Changes to a nanobody designed against a YbgC/FadM thioesterase

The target was a YbgC/FadM family acyl-CoA thioesterase from Pseudomonadota.

Target sequence: MAHTTHIKVRGYHLDLYSHVNNARYLEFLEEARWSFFEDKSDLPRFMKSGLALIVVNINIDYRHAATIGDELAIETSVKSLGNRSAVMHQRVVLQGSGKLVAEADVTFVAFDSRQGKAVAIDGELLALLQGLQEDKASMA

Starting nanobody, numbered sequentially: QLQLVESGGGLVQAGGSLRLSCTASGSVRFMGWFRQGPGKEREFVAYINWISGRTYYADSVKGRFTISRDNAKNTLYLQMNSLKSEDTAVYYCAAMESGSLFPTVWGKGTRVTVSS

All structures and effects on binding were inferred from computer predictions, not measured.

Trial 1. The change p.Phe30His was made in the starting binder, which had no reliable placement on the target. Put simply, it made the binder stick more tightly in the prediction, and it was kept. His30 hydrogen-bonded to target Glu31 and Trp34 and rested against the tryptophan. Histidine probably suited this spot because its ring offers hydrogen bonds that phenylalanine's cannot.

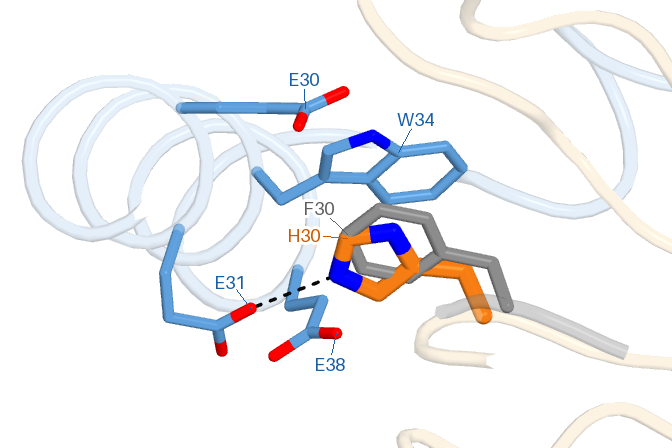
The change p.Phe30His, with the old side chain gray, the new one orange, and target Glu30, Glu31, Trp34 and Glu38 blue. These views use one predicted model apiece and draw its polar contacts as dashes; some don't hold up in repeat predictions, and the text doesn't count them.

Trial 2. The change p.Asn49Arg replaced a hydrogen-bond partner of target Glu31 and Glu38, while p.Ser52Thr altered a residue without lasting contacts. With both in place, predicted binding fell sharply below that of the best design so far. The binder lost its defined placement, perhaps because arginine was too long for the space.

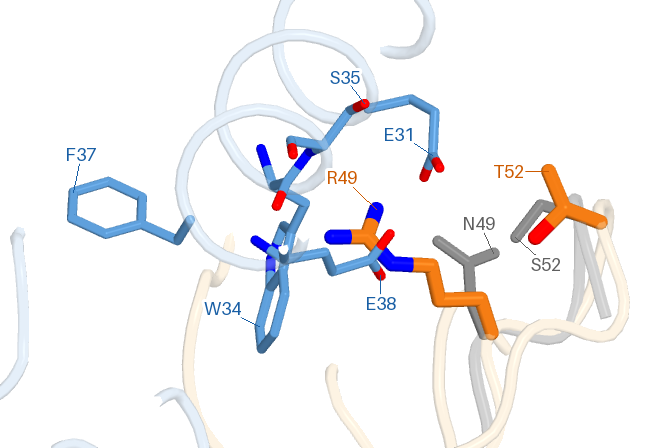
The changes p.Asn49Arg and p.Ser52Thr, with target Glu31, Trp34 and Glu38.

Trial 3. The changes p.Ile51Pro and p.Arg54Gly removed an isoleucine lying against target Glu31 and an arginine bonded to target Asp39 and the Glu38 backbone. For predicted binding, the pair was highly detrimental. No dependable complex emerged; lost contacts or an altered loop shape could have been responsible.

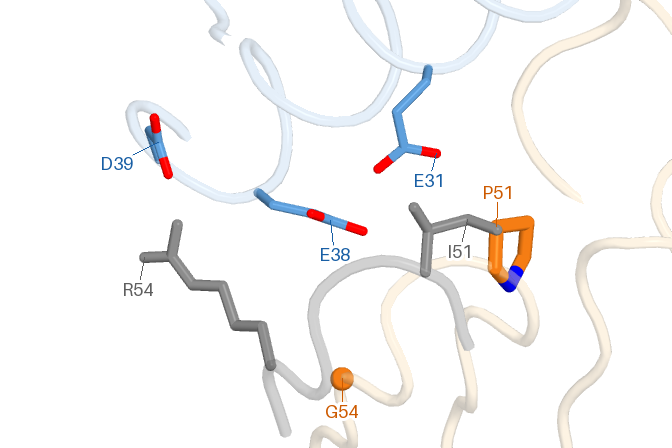
The changes p.Arg54Gly and p.Ile51Pro, with target Glu31, Glu38 and Asp39.

Trial 4. The changes p.Arg29Tyr and p.Arg54Glu replaced arginines salt-bridged to target Glu27 and Asp39, respectively. Put simply, the binder was expected to stick far less tightly. Its position became uncertain. Losing positive charge while adding negative charge probably suited this acidic surface poorly.

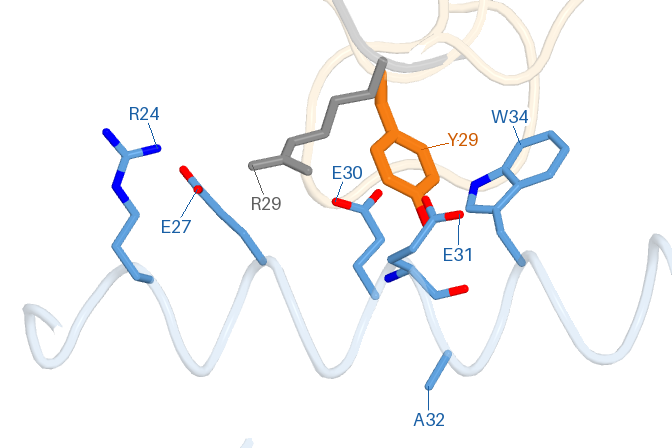
The change p.Arg29Tyr, with target Glu27, Glu30 and Glu31.

Trial 5. This trial combined p.Arg29Tyr, p.His30Phe, p.Asn49Arg and p.Ser52Thr. Between them, the first three old residues had engaged target Glu27, Glu31, Trp34 and Glu38. With these changes in place, modelled binding fell steeply. No clear docking remained, plausibly because several polar bonds were disturbed at once.

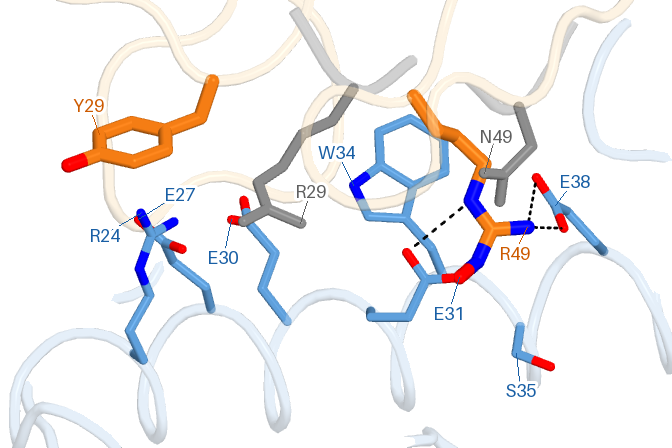
The changes p.Asn49Arg and p.Arg29Tyr, with target Glu27, Glu31 and Glu38.

Trial 6. Here p.Asn49Arg came alone, replacing the asparagine bonded to target Glu31 and Glu38. For computed binding, it was strongly detrimental. The binder could no longer be placed reliably. In this arrangement, a short amide apparently fitted better than a long side chain, despite arginine's complementary charge.

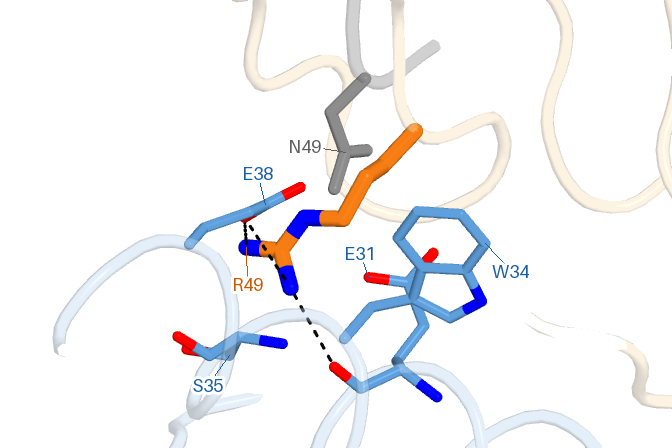
The change p.Asn49Arg, with target Glu31, Trp34, Ser35 and Glu38.

Trial 7. The changes were p.Asn49Asp, p.Arg54Lys, p.Tyr56Trp and p.Ser98His. Binder Asn49, Arg54 and Tyr56 had all hydrogen-bonded to target Glu38, while Ser98 grazed target Glu30. Put simply, the set greatly loosened the predicted grip. No convincing complex formed. Repulsion between Asp49 and the target's glutamates was one possible cause.

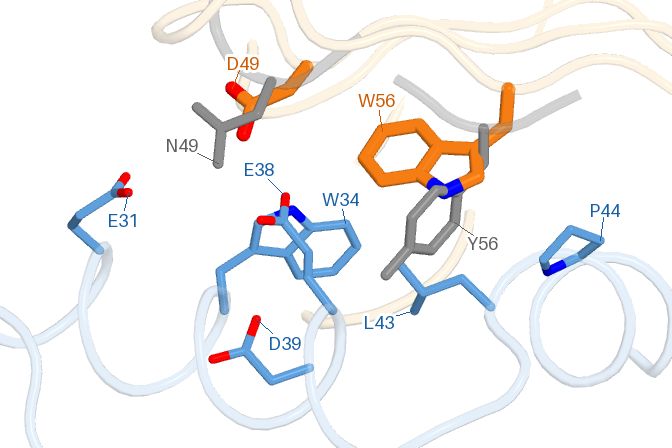
The changes p.Asn49Asp and p.Tyr56Trp, with target Glu31, Glu38, Leu43 and Pro44.

Trial 8. The changes p.Glu97Tyr and p.Ser98Tyr replaced a glutamate with no regular partner and a serine brushing target Glu30. With both in place, predicted binding stayed about level, and neither was kept. The tyrosines found no additional contacts, which probably explained the result.

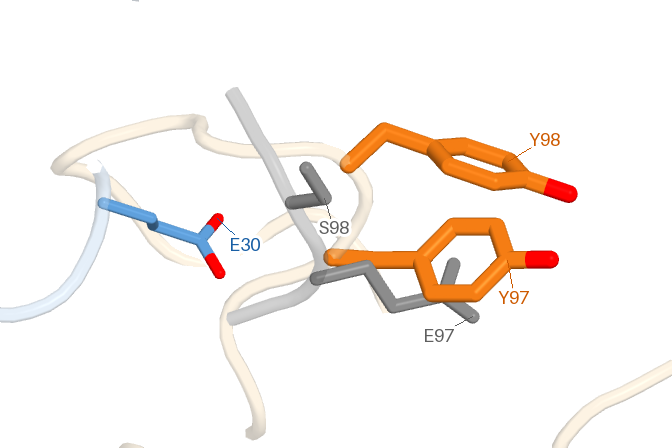
The changes p.Ser98Tyr and p.Glu97Tyr, with target Glu30.

Trial 9. On its own, p.Ser52Thr added a methyl group to a residue that did not consistently reach the target. For modelled binding, it was essentially neutral, and it was set aside. Thr52 only skimmed target Glu31, suggesting a peripheral position.

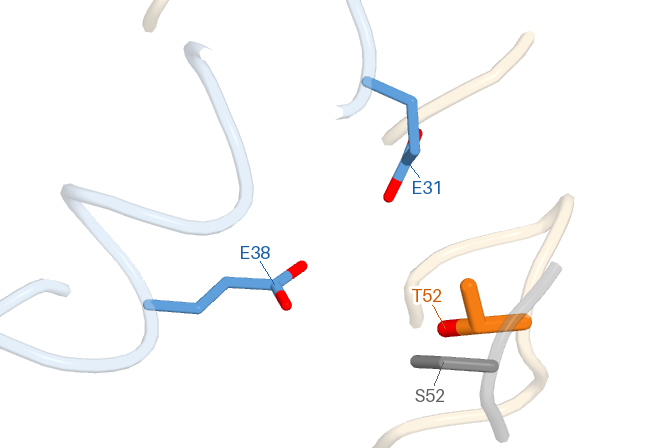
The change p.Ser52Thr, with target Glu31 and Glu38.

Trial 10. The changes p.Ser52Asp and p.Ser98Lys replaced two serines whose only contact was Ser98's light touch on target Glu30. Put simply, the binder was predicted to stick less tightly. Its placement became unreliable. The old contacts did not explain this, although nearby target glutamates may have repelled Asp52.

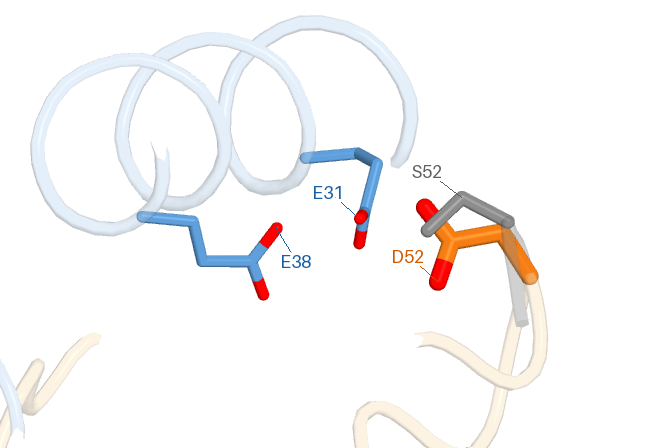
The change p.Ser52Asp, with target Glu31 and Glu38.

Trial 11. This trial combined p.Arg54Ser, p.Tyr56Trp, p.Ser100Thr and p.Phe102Ile. The old residues' target partners included Asp39, Glu38, Trp34 (faintly) and Met47, respectively. With the set in place, computed binding stayed roughly level, and it was not adopted. Ser54 lost contact, Trp56 preserved a hydrogen bond to the target's Glu38 backbone, Thr100 remained marginal, and Ile102 met target Ala52. The Arg54 salt bridge therefore seemed dispensable, at least in this combination.

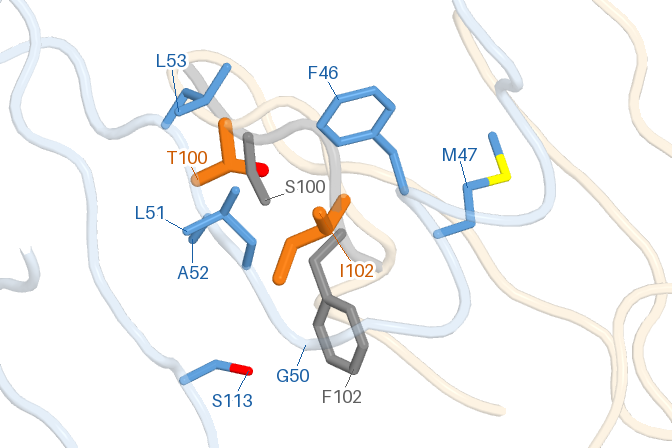
The changes p.Phe102Ile and p.Ser100Thr, with target Met47, Ala52 and Leu53.

Trial 12. The changes were p.Asn49Arg, p.Ser52Thr, p.Glu97Pro and p.Pro103Gly. Of the old residues, only Asn49 had stable partners, target Glu31 and Glu38. For predicted binding, the set was beneficial, giving a new best design so far. The binder shifted: Arg49 salt-bridged to target Glu38, and Gly103 paired backbone to backbone with target Leu51. Contacts with target Lys48 and Arg33 appeared, while His30 lost its bond to target Glu31. Thr52 and Pro97 made no lasting contacts. Since the first two changes had fared badly in trial 2, Pro97, Gly103 or both probably reshaped their loop, allowing an orientation that accommodated arginine.

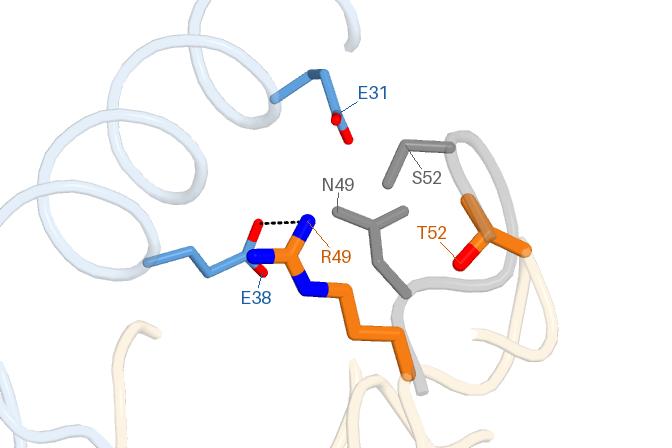
The changes p.Asn49Arg and p.Ser52Thr, with target Glu31 and Glu38.

Trial 13. The change p.Phe102Tyr added a hydroxyl to a ring now nestled among target Trp34, Phe37, Leu43, Phe46, Leu51 and Leu53. Put simply, the modelled binder stuck far less tightly than the best design so far. Tyr102 merely brushed target Ala52 and Ser113, and packing elsewhere was lost. Burying a polar group in this hydrophobic pocket was probably too costly.

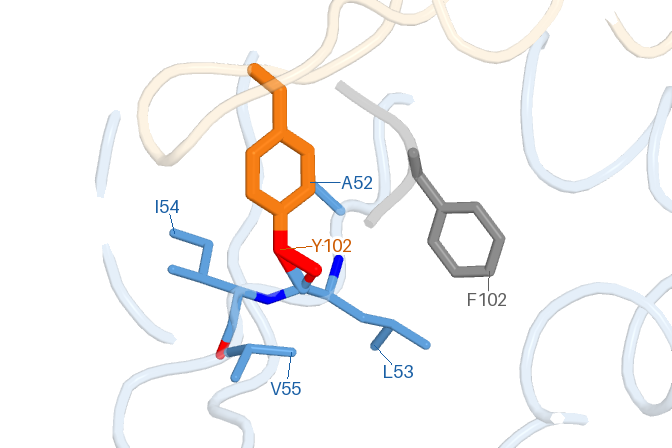
The change p.Phe102Tyr, with target Ala52, Leu53, Ile54 and Val55.

Trial 14. The changes were p.Tyr47Leu and p.Leu101Asp. Tyr47 had covered target Leu43, Pro44 and Met47; Leu101 had touched target Arg33, Trp34 and Phe37 and shared a backbone hydrogen bond with Leu53. With both changes in place, predicted binding rose greatly, and they were carried forward. Leu47 retained the same partners, while Asp101 lay against target Ile54 and hydrogen-bonded to the Val55 backbone. Binder Met96, Gly99 and Ser100 gained contacts, and Phe102 now made the backbone bond to target Leu53. The loop had apparently settled better along the target's strand, though neither change was tested alone.

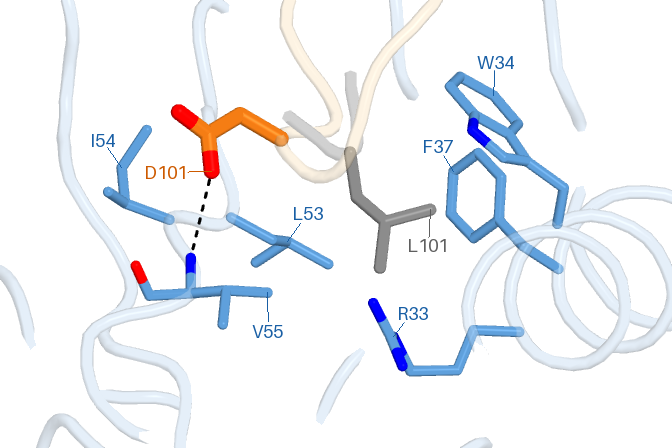
The change p.Leu101Asp, with target Trp34, Leu53, Ile54 and Val55.

Trial 15. The changes p.Arg49Pro and p.Asp101Phe replaced the arginine resting on target Glu38 and the aspartate bonded to target Val55. For computed binding, they were severely detrimental relative to the best design so far. Pro49 still reached target Glu38, but Phe101 made only glancing contacts, and binder Arg29 traded salt bridges with target Glu31 and Glu38 for one with Glu30. Losing the aspartate's bond or constraining the backbone with proline may have displaced the binder.

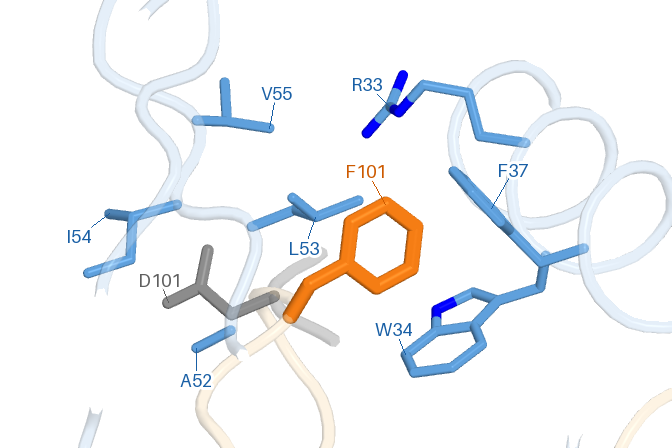
The change p.Asp101Phe, with target Trp34, Leu53, Ile54 and Val55.

Trial 16. The changes p.Ser100Asp, p.Asp101Asn, p.Phe102Val and p.Gly103Ala rewrote the stretch that filled the target's pocket and followed its strand from Leu51 to Val55. Put simply, the binder was expected to hold on much more weakly. Asn101 preserved the aspartate's contacts and Ala103 stayed marginal, but Val102 reached only target Trp34. Asp100 gained a salt bridge to target Arg33 while sitting near the like-charged Glu30. An underfilled pocket and charge repulsion were both plausible causes.

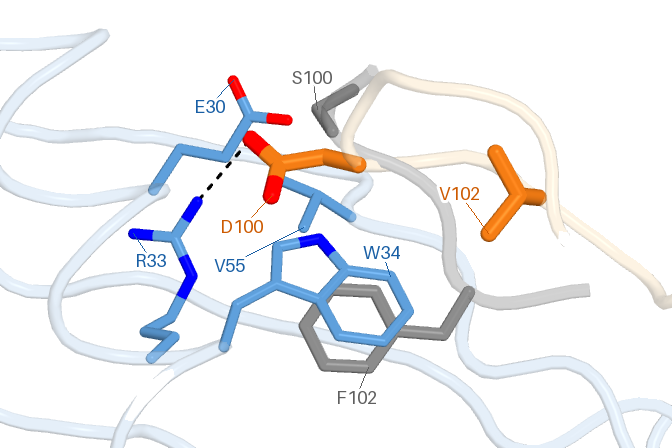
The changes p.Phe102Val and p.Ser100Asp, with target Glu30, Arg33, Trp34 and Val55.

Trial 17. The change p.Ala95Tyr enlarged a residue that just reached target Met47. With it in place, predicted binding fell drastically. The binder had no settled position, perhaps because the ring crowded the interface or the binder's own loop.

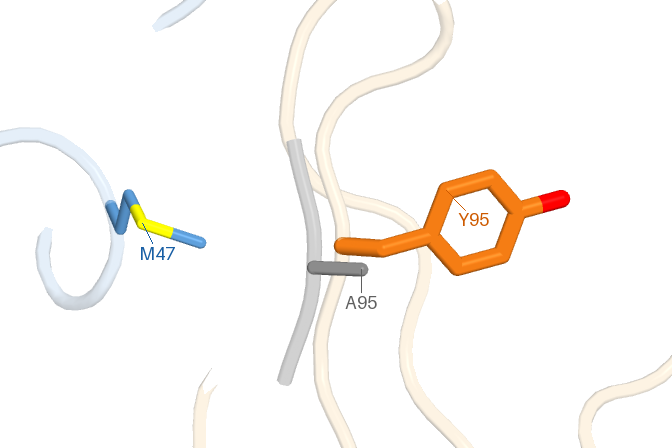
The change p.Ala95Tyr, with target Met47.

Trial 18. This trial combined p.Arg29Tyr, p.His30Phe, p.Leu47Tyr and p.Asp101Leu. Arg29 and His30 had bonded to target glutamates, Leu47 had covered the patch around target Pro44, and Asp101 had held target Val55. For modelled binding, the set was very detrimental. Tyr29 and Tyr47 hydrogen-bonded to target Glu31 and Glu38, respectively, while Phe30 and Leu101 leaned on target Trp34. These contacts apparently could not offset the lost salt bridges of binder Arg29 and Glu41 and the reduced packing of Met96.

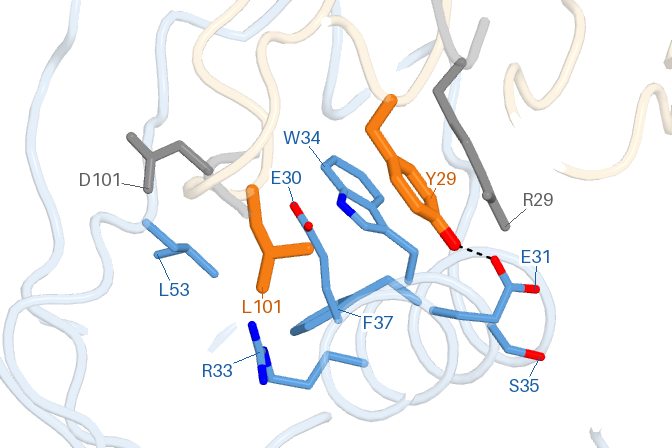
The changes p.Asp101Leu and p.Arg29Tyr, with target Glu31, Trp34, Phe37 and Leu53.

The best design overall came from trial 14 and carried p.Phe30His, p.Tyr47Leu, p.Asn49Arg, p.Ser52Thr, p.Glu97Pro, p.Leu101Asp and p.Pro103Gly. Its interface was modelled with confidence, and its predicted binding far exceeded the starting nanobody's.

Final sequence: QLQLVESGGGLVQAGGSLRLSCTASGSVRHMGWFRQGPGKEREFVALIRWITGRTYYADSVKGRFTISRDNAKNTLYLQMNSLKSEDTAVYYCAAMPSGSDFGTVWGKGTRVTVSS

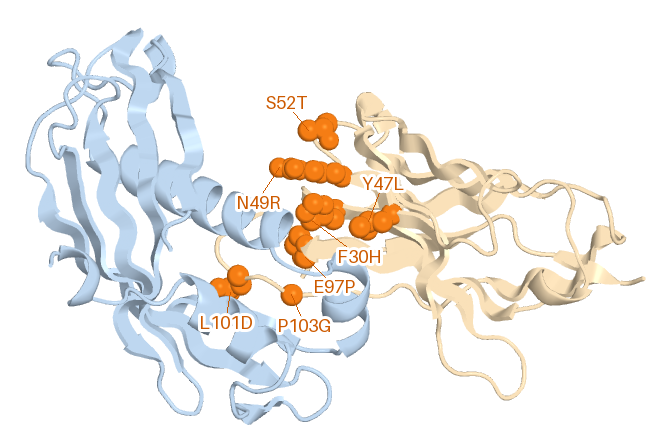
The whole final complex, with the target pale blue, the binder pale orange and side chains that differ from the start as orange spheres.

The predictions favored a binder that matched three target surfaces. Against the acidic helix bearing Glu31 and Glu38, they favored positive or hydrogen-bonding side chains: binder Arg29, His30 and Arg49, the last only alongside the changes at 97 and 103. Against the hydrophobic surface, they favored nonpolar ones, with binder Phe102 and Met96 on target Trp34, Phe37 and Phe46, and binder Phe34, Phe44 and Leu47 around target Pro44. Binder Glu41 paired with target Lys48 nearby. Along the target's strand, they favored hydrogen bonds to the backbone, supplied by the main chain of binder Phe102 and a small polar residue, aspartate, at 101.

The clearest things to avoid were a hydroxyl on the binder's ring at 102 and a bulky ring at 95. Evidence from combined changes also argued, less directly, against shrinking Phe102 once it filled the pocket, replacing Arg29 with tyrosine, making position 101 hydrophobic again, or placing acidic side chains beside the target's glutamates.